# Designing a minibinder for a Burkholderiaceae PAAR domain-containing protein

The target is a PAAR domain-containing protein from Burkholderiaceae.

Target sequence: MRRFYLKVGDKSSTGGTIIGAIPSCIHHGTPLTFLGAQVVCSACGSTGRIVPKGPRWPDNMMGKEAALDGDLCACNCYPHPVMLASQSTMSQRFESHHLTDRASLATALR

Starting binder: QKKLPKLKAAGKYLSPEELVKALGINPDDIEPDDEIDYDEMFDENEVSPPYANIYQFQLMMYFNQIKEEKRERKLLQQ

A model of the two together, with the target as the first chain:
Amino acid sequence: MRRFYLKVGDKSSTGGTIIGAIPSCIHHGTPLTFLGAQVVCSACGSTGRIVPKGPRWPDNMMGKEAALDGDLCACNCYPHPVMLASQSTMSQRFESHHLTDRASLATALR
Amino acid sequence: QKKLPKLKAAGKYLSPEELVKALGINPDDIEPDDEIDYDEMFDENEVSPPYANIYQFQLMMYFNQIKEEKRERKLLQQ
Repeated sequence: MRRFYLKVGDKSSTGGTIIGAIPSCIHHGTPLTFLGAQVVCSACGSTGRIVPKGPRWPDNMMGKEAALDGDLCACNCYPHPVMLASQSTMSQRFESHHLTDRASLATALR
Repeated sequence: QKKLPKLKAAGKYLSPEELVKALGINPDDIEPDDEIDYDEMFDENEVSPPYANIYQFQLMMYFNQIKEEKRERKLLQQ
């Protein structure tokens, strides 16, 4: 299973737009984004932040962790919108047994 | 869209220069408009270990530096 990295300008399921960037991590001319980055959510009129959901391998880019498709936008929308990736050339990959034991995966990588 | 050769798993972290050598890539072949498929660096059926993500980011930053240097050279030649 693949989870694709999110970039500046990527949309939430309610049309919110990511504005936070990792400046040095340019993917085909557009920066990658990070967990906690701001999302302008026009649907509810609030500014949300990307929060993690689902399995991930840890990374550290300039003190930030990259955000992945399927992460949530913590804005005033209920339920929280899902973040959608615009690209398919850079991802994290998981086996099915990694998906059933998220706590063990995180502990094993520390 | 330009694809990278597949990288075999290493027993240690590699520098960007070591990764490029291991992949058999000539930096002179990287052009500013190239769209590189970073997922193609690994066997399609293998899990992405933490080192693989580090290598993808290191290569992305290294190739972006090469692209910027080539753009700058072209501007100075105008």

Every structure and every shift in binding below comes from prediction, with nothing measured in the lab.

## V47H+F57Y

V47H+F57Y seems to diminish predicted affinity. In the starting binder, loop residue V47 has no lasting contact with the target, while F57 in helix 2 rests against target Y5, L32, D59, M61 and M90. The variant cannot be placed reliably. A tyrosine hydroxyl may suit that largely nonpolar patch poorly, but either change could be responsible. The starting binder remains the working design.

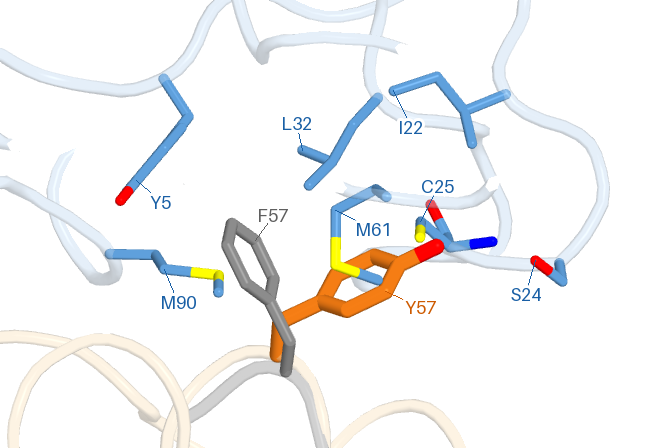
F57Y overlaid on the earlier pose, with the old side chain in gray, the new in orange, and target residues including Y5, L32, M61 and M90 in blue. In every panel, a dashed line is a polar contact in that particular model; the text goes by what most predictions agree on, which may be fewer bonds.

## D39H

When D39H is modeled, the complex is stabilized. This loop aspartate forms a salt bridge with target R2 and hydrogen bonds with target T89 and S91. Histidine instead hydrogen bonds to R2, still bonds to S91, and reaches target F4 and the S88 backbone.

Elsewhere, binder E44 takes over the salt bridge, binder V47 and P49 engage target R93, and binder F57 loses target Y5, L32 and D59. The gain may come from this wider rearrangement. D39H joins the working design.

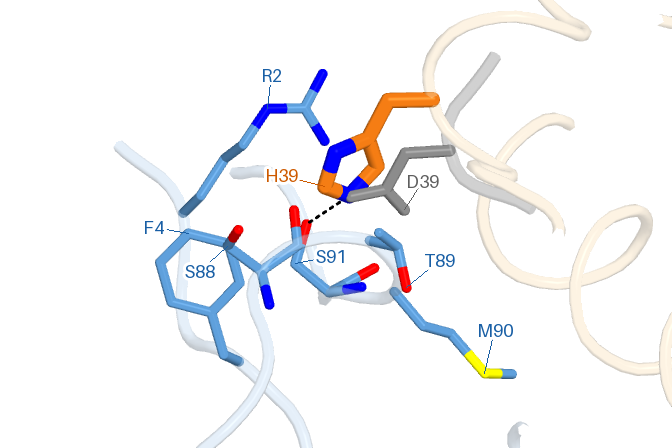
D39H among target R2, F4, S88, T89, M90 and S91.

## M60V

What M60V produces is much weaker predicted binding. From helix 2, M60 lies against a mostly hydrophobic patch that includes target C25, I26, L32 and M90. Valine is shorter and less comfortable in a helix, so it probably cannot fill that space, though there is no dependable structure to check. M60 stays.

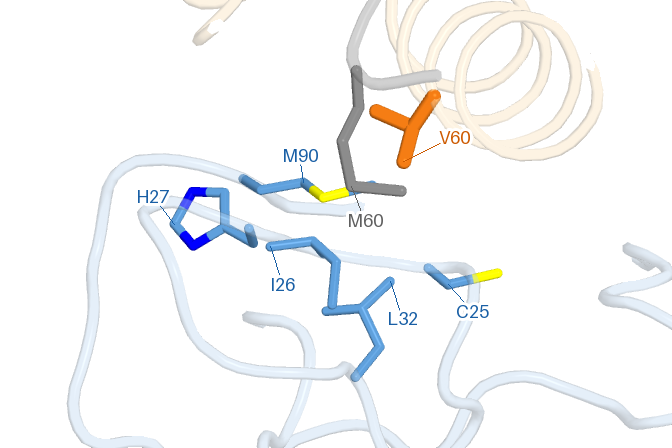
M60V beside target C25, I26, H27, L32 and M90.

## P50E

Bottom line on P50E: improved binding in the prediction. P50, in helix 2, touches target W57, A108 and L109. Glutamate keeps only W57 and makes no salt bridge, while binder N53 gains a hydrogen bond to target Y5. Removing the rigid proline may let the helix settle differently. The working design now carries D39H+P50E.

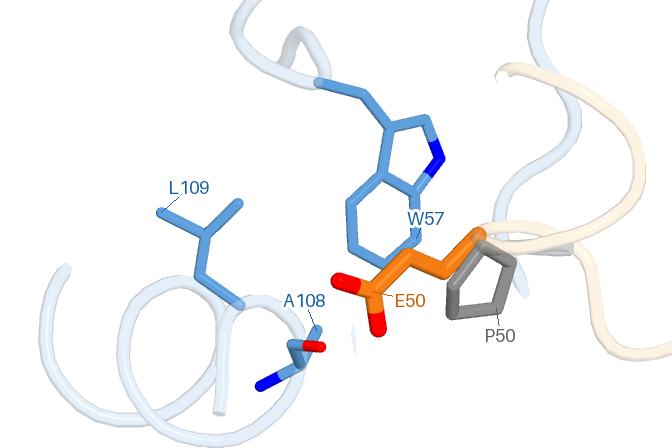
P50E with target W57, A108 and L109.

## P49D+M60F

The computed verdict on P49D+M60F is a severely impaired binder. P49, in helix 2, sits against target W57, R93, E95 and H98. Aspartate gains a salt bridge to R93 but loses H98 and brings a negative charge close to E95. Binder F60 covers the methionine's patch and adds target H27. Charge repulsion and the stiffer, bulkier ring are both suspects, and this design cannot separate them. Neither change is kept.

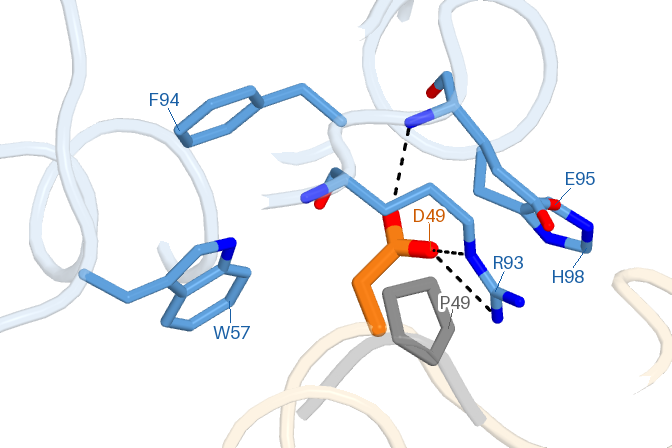
P49D near target W57, R93, F94, E95 and H98.

## P49D

The model suggests that P49D alone leaves affinity far lower than before. No trustworthy complex emerges once the proline against target W57 and R93 is replaced. Aspartate is therefore enough to cause a large loss, perhaps because target E95 is so close. What M60F would do alone remains unknown, and P49 stays.

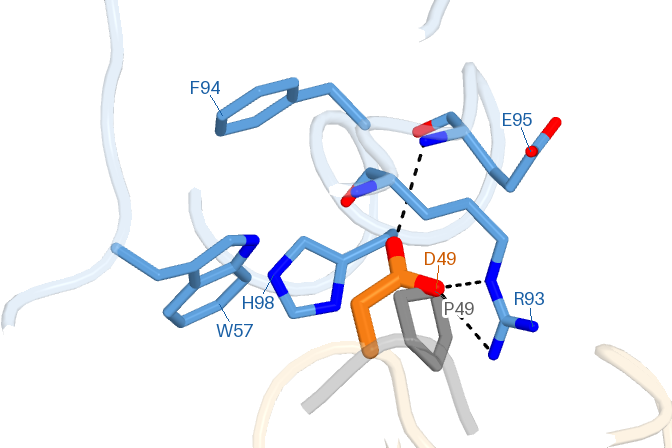
P49D alone, with target W57, R93, E95 and H98.

## A52I

A52I seems to diminish predicted affinity sharply. A52, in helix 2, makes no consistent target contact, and the isoleucine variant has no reliable placement. The contacts do not explain the loss in this background. The working design is unchanged.

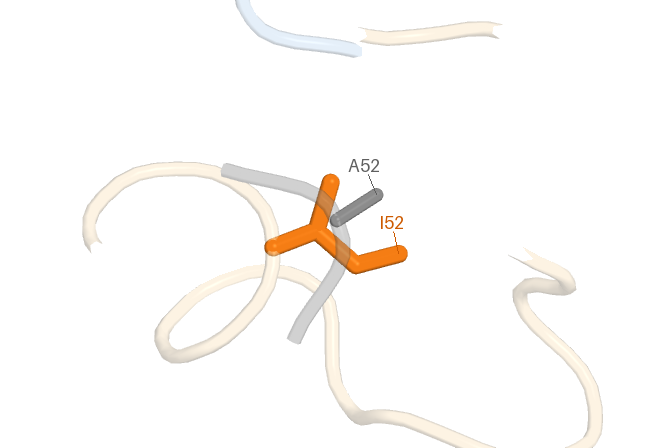
A52I, with no target residue near enough to be drawn.

## D37T

When D37T is modeled, the complex is essentially unaffected. Both side chains lean on target T89 from the binder's loop, which suggests that the charge is dispensable. Binder Y38 and M60 pick up target H27, and binder H39 adds a backbone hydrogen bond with target T89, with no clear benefit. D37 is retained.

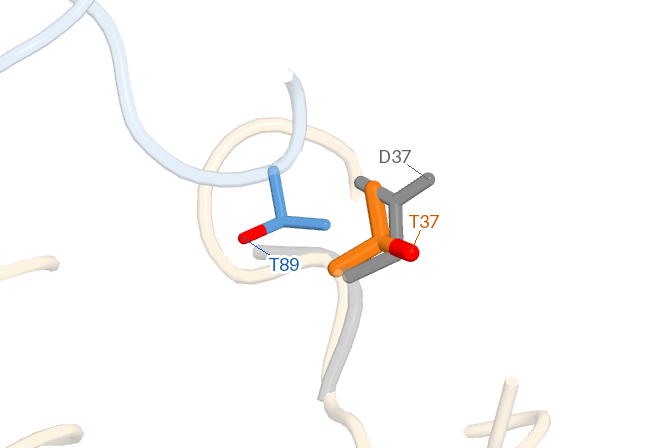
D37T next to target T89.

## P49E

What P49E produces is far weaker computed binding. Glutamate still touches target W57 and R93, but it loses H98 and, like aspartate, sits near the negative E95. Binder E44 also gives up its salt bridge to target R2. Both acids fare badly here, consistent with repulsion, a need for proline's shape, or both. P49 stays.

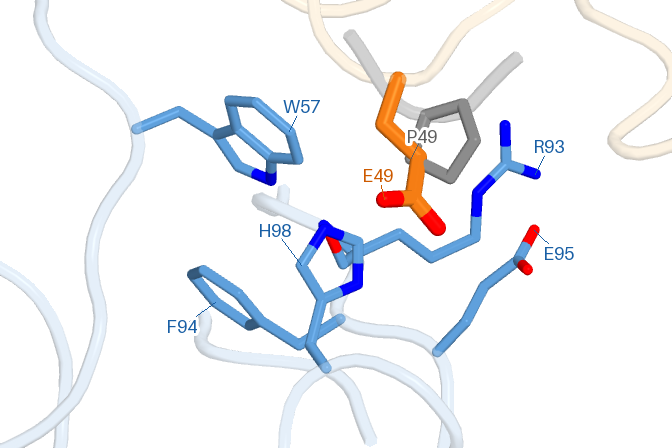
P49E facing target W57, R93, E95 and H98.

## H39D+A52I

Bottom line on H39D+A52I: better predicted binding. The restored D39 gives up histidine's contact with target F4 but forms salt bridges with target R2 and R93. Binder I52 packs against R93, which alanine did not steadily reach. Binder E44 moves its salt bridge from R2 to R93, and the binder's F42 backbone bonds to that arginine in place of V47.

A52I alone is very costly beside H39, and histidine beats aspartate in the starting background, so these positions appear to depend on their context. Together they may organize the binder around target R93. Both changes are kept, making the working design the starting sequence with P50E+A52I.

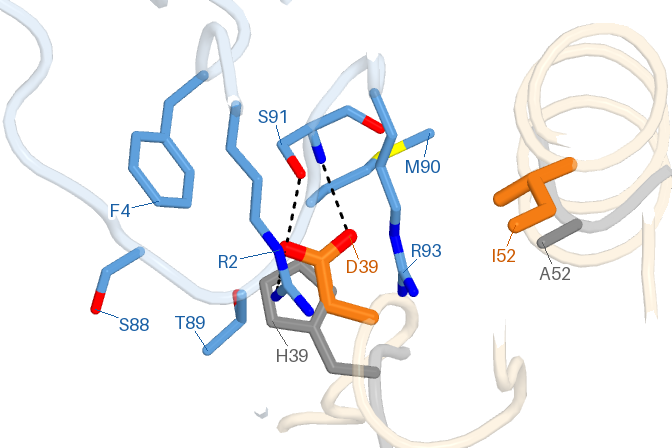
H39D+A52I with target R2, F4, T89, S91 and R93.

## E50L+N53D

For E50L+N53D, the predicted verdict is a greatly impaired binder. In the working design, both helix 2 residues touch target W57, and N53 also meets target Q92. The variant docks differently, with L50 against target R93, E95 and H98, and D53 against target M90 and the S91 backbone. Leaving W57 may matter, but neither change can be singled out. Both are dropped.

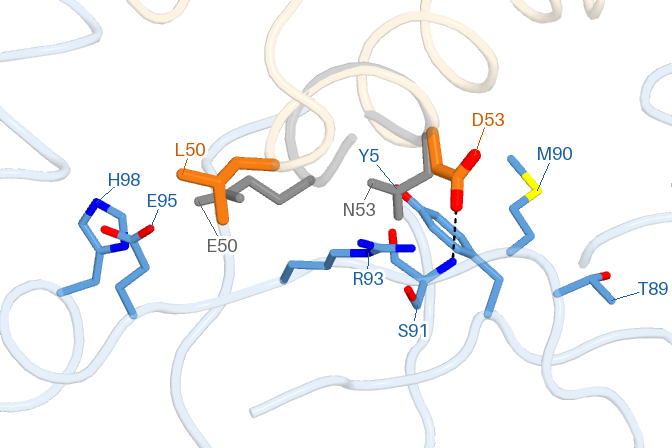
E50L+N53D with the old binder overlaid on the new pose, near target M90, S91, R93, E95 and H98.

## F57I

The model suggests that F57I lowers affinity. Binder F57 now contacts target C25 and M61, and isoleucine holds only the methionine. The binder's own M61 also trades target S24 for M62. A broad aromatic ring probably covers this surface better than a small branched side chain, so F57 stays.

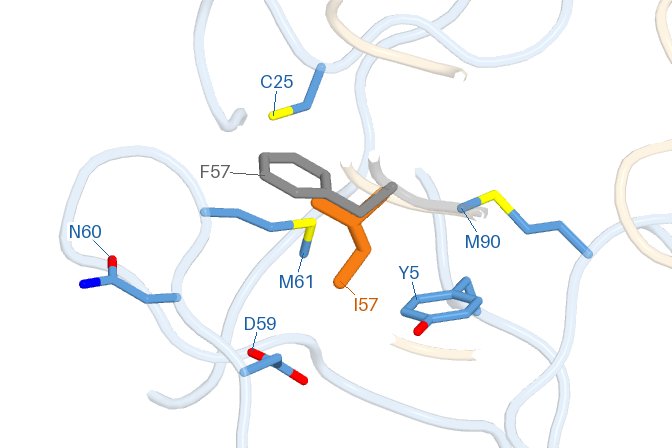
F57I among target Y5, C25, M61 and M90.

## E35K+D43Y

E35K+D43Y seems to cut predicted affinity steeply. Both positions are in the binder's loop, where E35 rests on target H28 and D43 only grazes target R93. The variant yields no credible bound arrangement. Making the loop less negative could weaken its attraction to the target's arginines, but the individual effects are unresolved. Neither is carried forward.

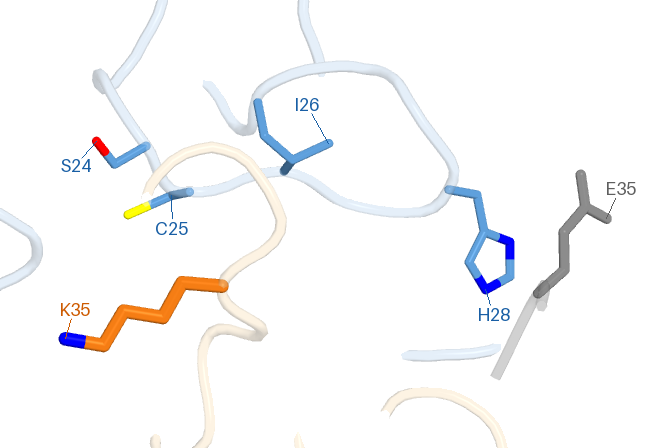
E35K overlaid on the earlier pose, beside target S24, C25, I26 and H28.

## I52Y

When I52Y is modeled, the complex is destabilized. Tyrosine keeps isoleucine's contact with target R93 and adds a hydrogen bond to target R2. However, binder D39 loses its salt bridge and backbone hydrogen bond to R93. The larger ring may disturb a network worth more than the bond it adds. I52 stays.

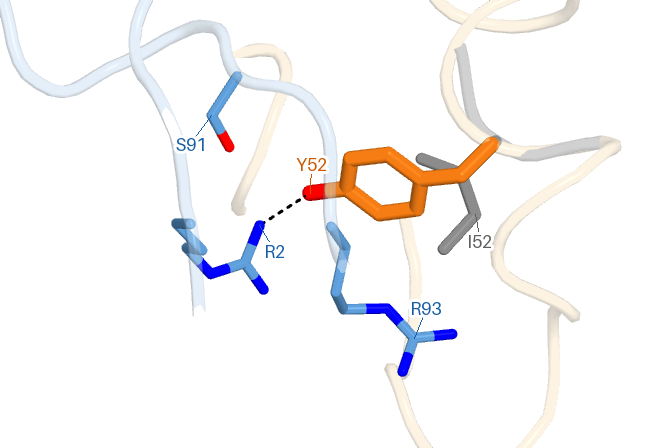
I52Y with target R2, S91 and R93.

## D43L

What D43L produces is weaker modeled binding. Either side chain merely brushes target R93, yet with leucine that arginine loses its salt bridges to binder D39 and E44 and its packing with binder I52. D43 may help indirectly, through the loop's shape or charge, and it is retained.

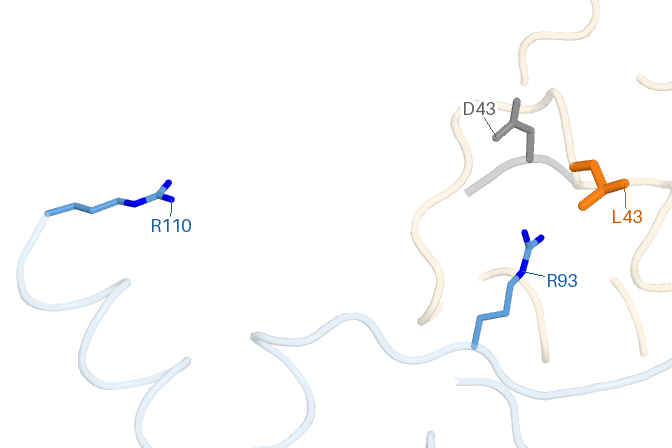
D43L near target R93 and R110.

## D37L

Bottom line on D37L: much poorer predicted binding. Aspartate lies against target T89, whereas the leucine variant cannot be positioned with any certainty. Since threonine is tolerated in an earlier background, lost charge alone is an unlikely cause. This loop position may need something small and polar, and D37 stays.

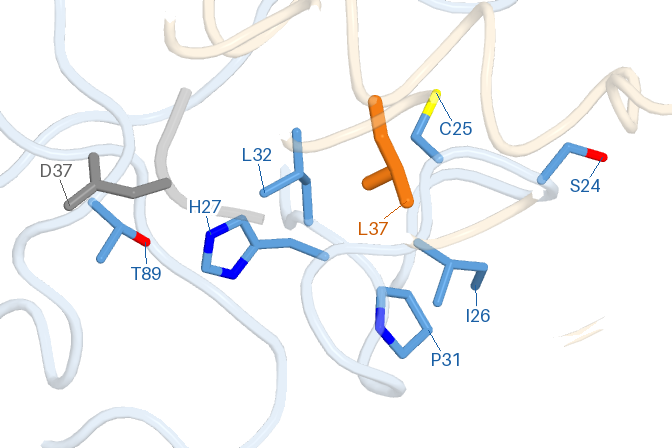
D37L overlaid on the earlier pose, with target residues including H27, P31, L32 and T89.

## Q56R

The modeled verdict on Q56R is a heavily impaired binder. Q56, in helix 2, lies against target M90. Arginine preserves that contact and bonds to the target S91 backbone, but target R93 loses its salt bridge to binder D39 and its contacts with binder F42 and P49. An extra positive charge or a longer side chain may unsettle R93. Q56 stays.

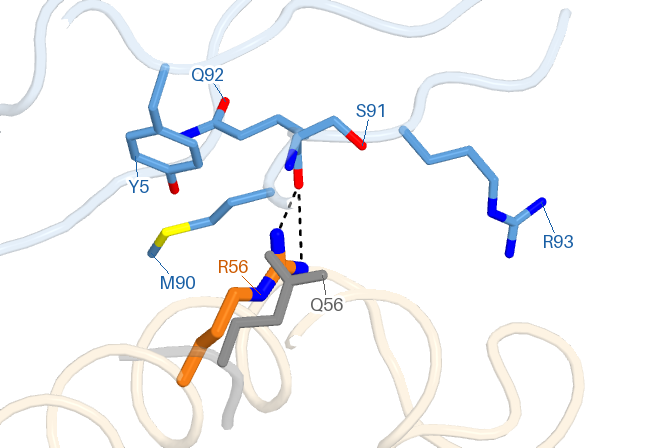
Q56R beside target M90, S91, Q92 and R93.

## Q56H

The model suggests that Q56H leaves affinity far lower than before. Histidine also bonds to the target S91 backbone, but it loses target M90, while binder E44 gains a salt bridge to target R2. Histidine is usually neutral, so charge alone is unlikely to explain both replacements. Glutamine's size and flexibility may simply fit better, and it is kept.

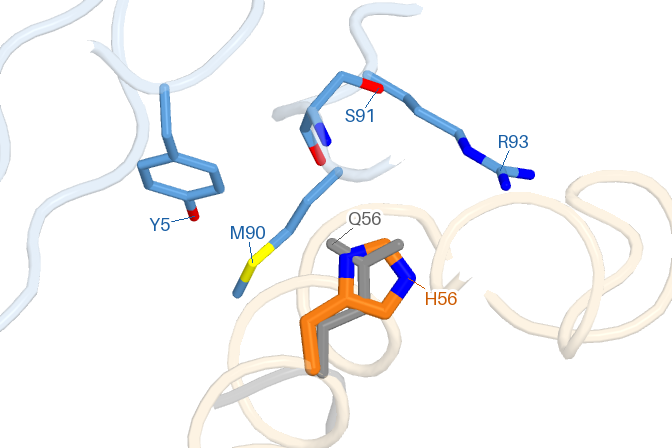
Q56H beside target Y5, M90, S91 and R93.

## The final design: P50E+A52I

The best design is the one reached with H39D+A52I. It differs from the start only by P50E+A52I and is predicted to bind far better, with a confidently modeled interface.

Final sequence: QKKLPKLKAAGKYLSPEELVKALGINPDDIEPDDEIDYDEMFDENEVSPEYINIYQFQLMMYFNQIKEEKRERKLLQQ

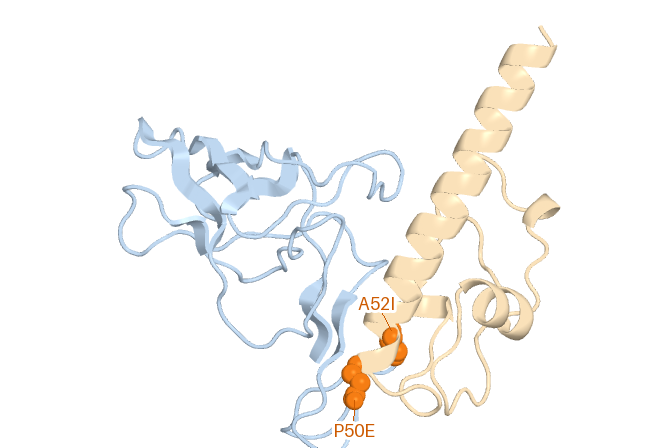
The whole final complex, with the target in pale blue, the binder in pale orange, and the side chains changed by P50E+A52I as orange spheres.

## What this target wants from a binder

The predictions favor an acidic binder loop running along target T89 to R93. Binder Y38 and D39 pair with the T89 backbone, D39 bridges target R2 and R93, and binder F42, E44 and I52 gather around R93. Positions 39 and 52 are best chosen together, since isoleucine is favored alongside aspartate but not histidine. Position 37 accepts a small polar residue, and aspartate is preferred to leucine at 43 despite little direct contact.

In helix 2, the predictions favor P49, E50 and N53 against target W57, and glutamine at 56 against target M90. Aromatic F57 and long, flexible M60 cover the nonpolar surface formed by target C25, I26, L32, M61 and M90.

They disfavor acids at binder position 49, leucine at 37, tyrosine at 52, arginine or histidine at 56, isoleucine at 57 and valine at 60. Be wary of a new hydrogen bond that comes at the expense of existing packing or the network around target R93.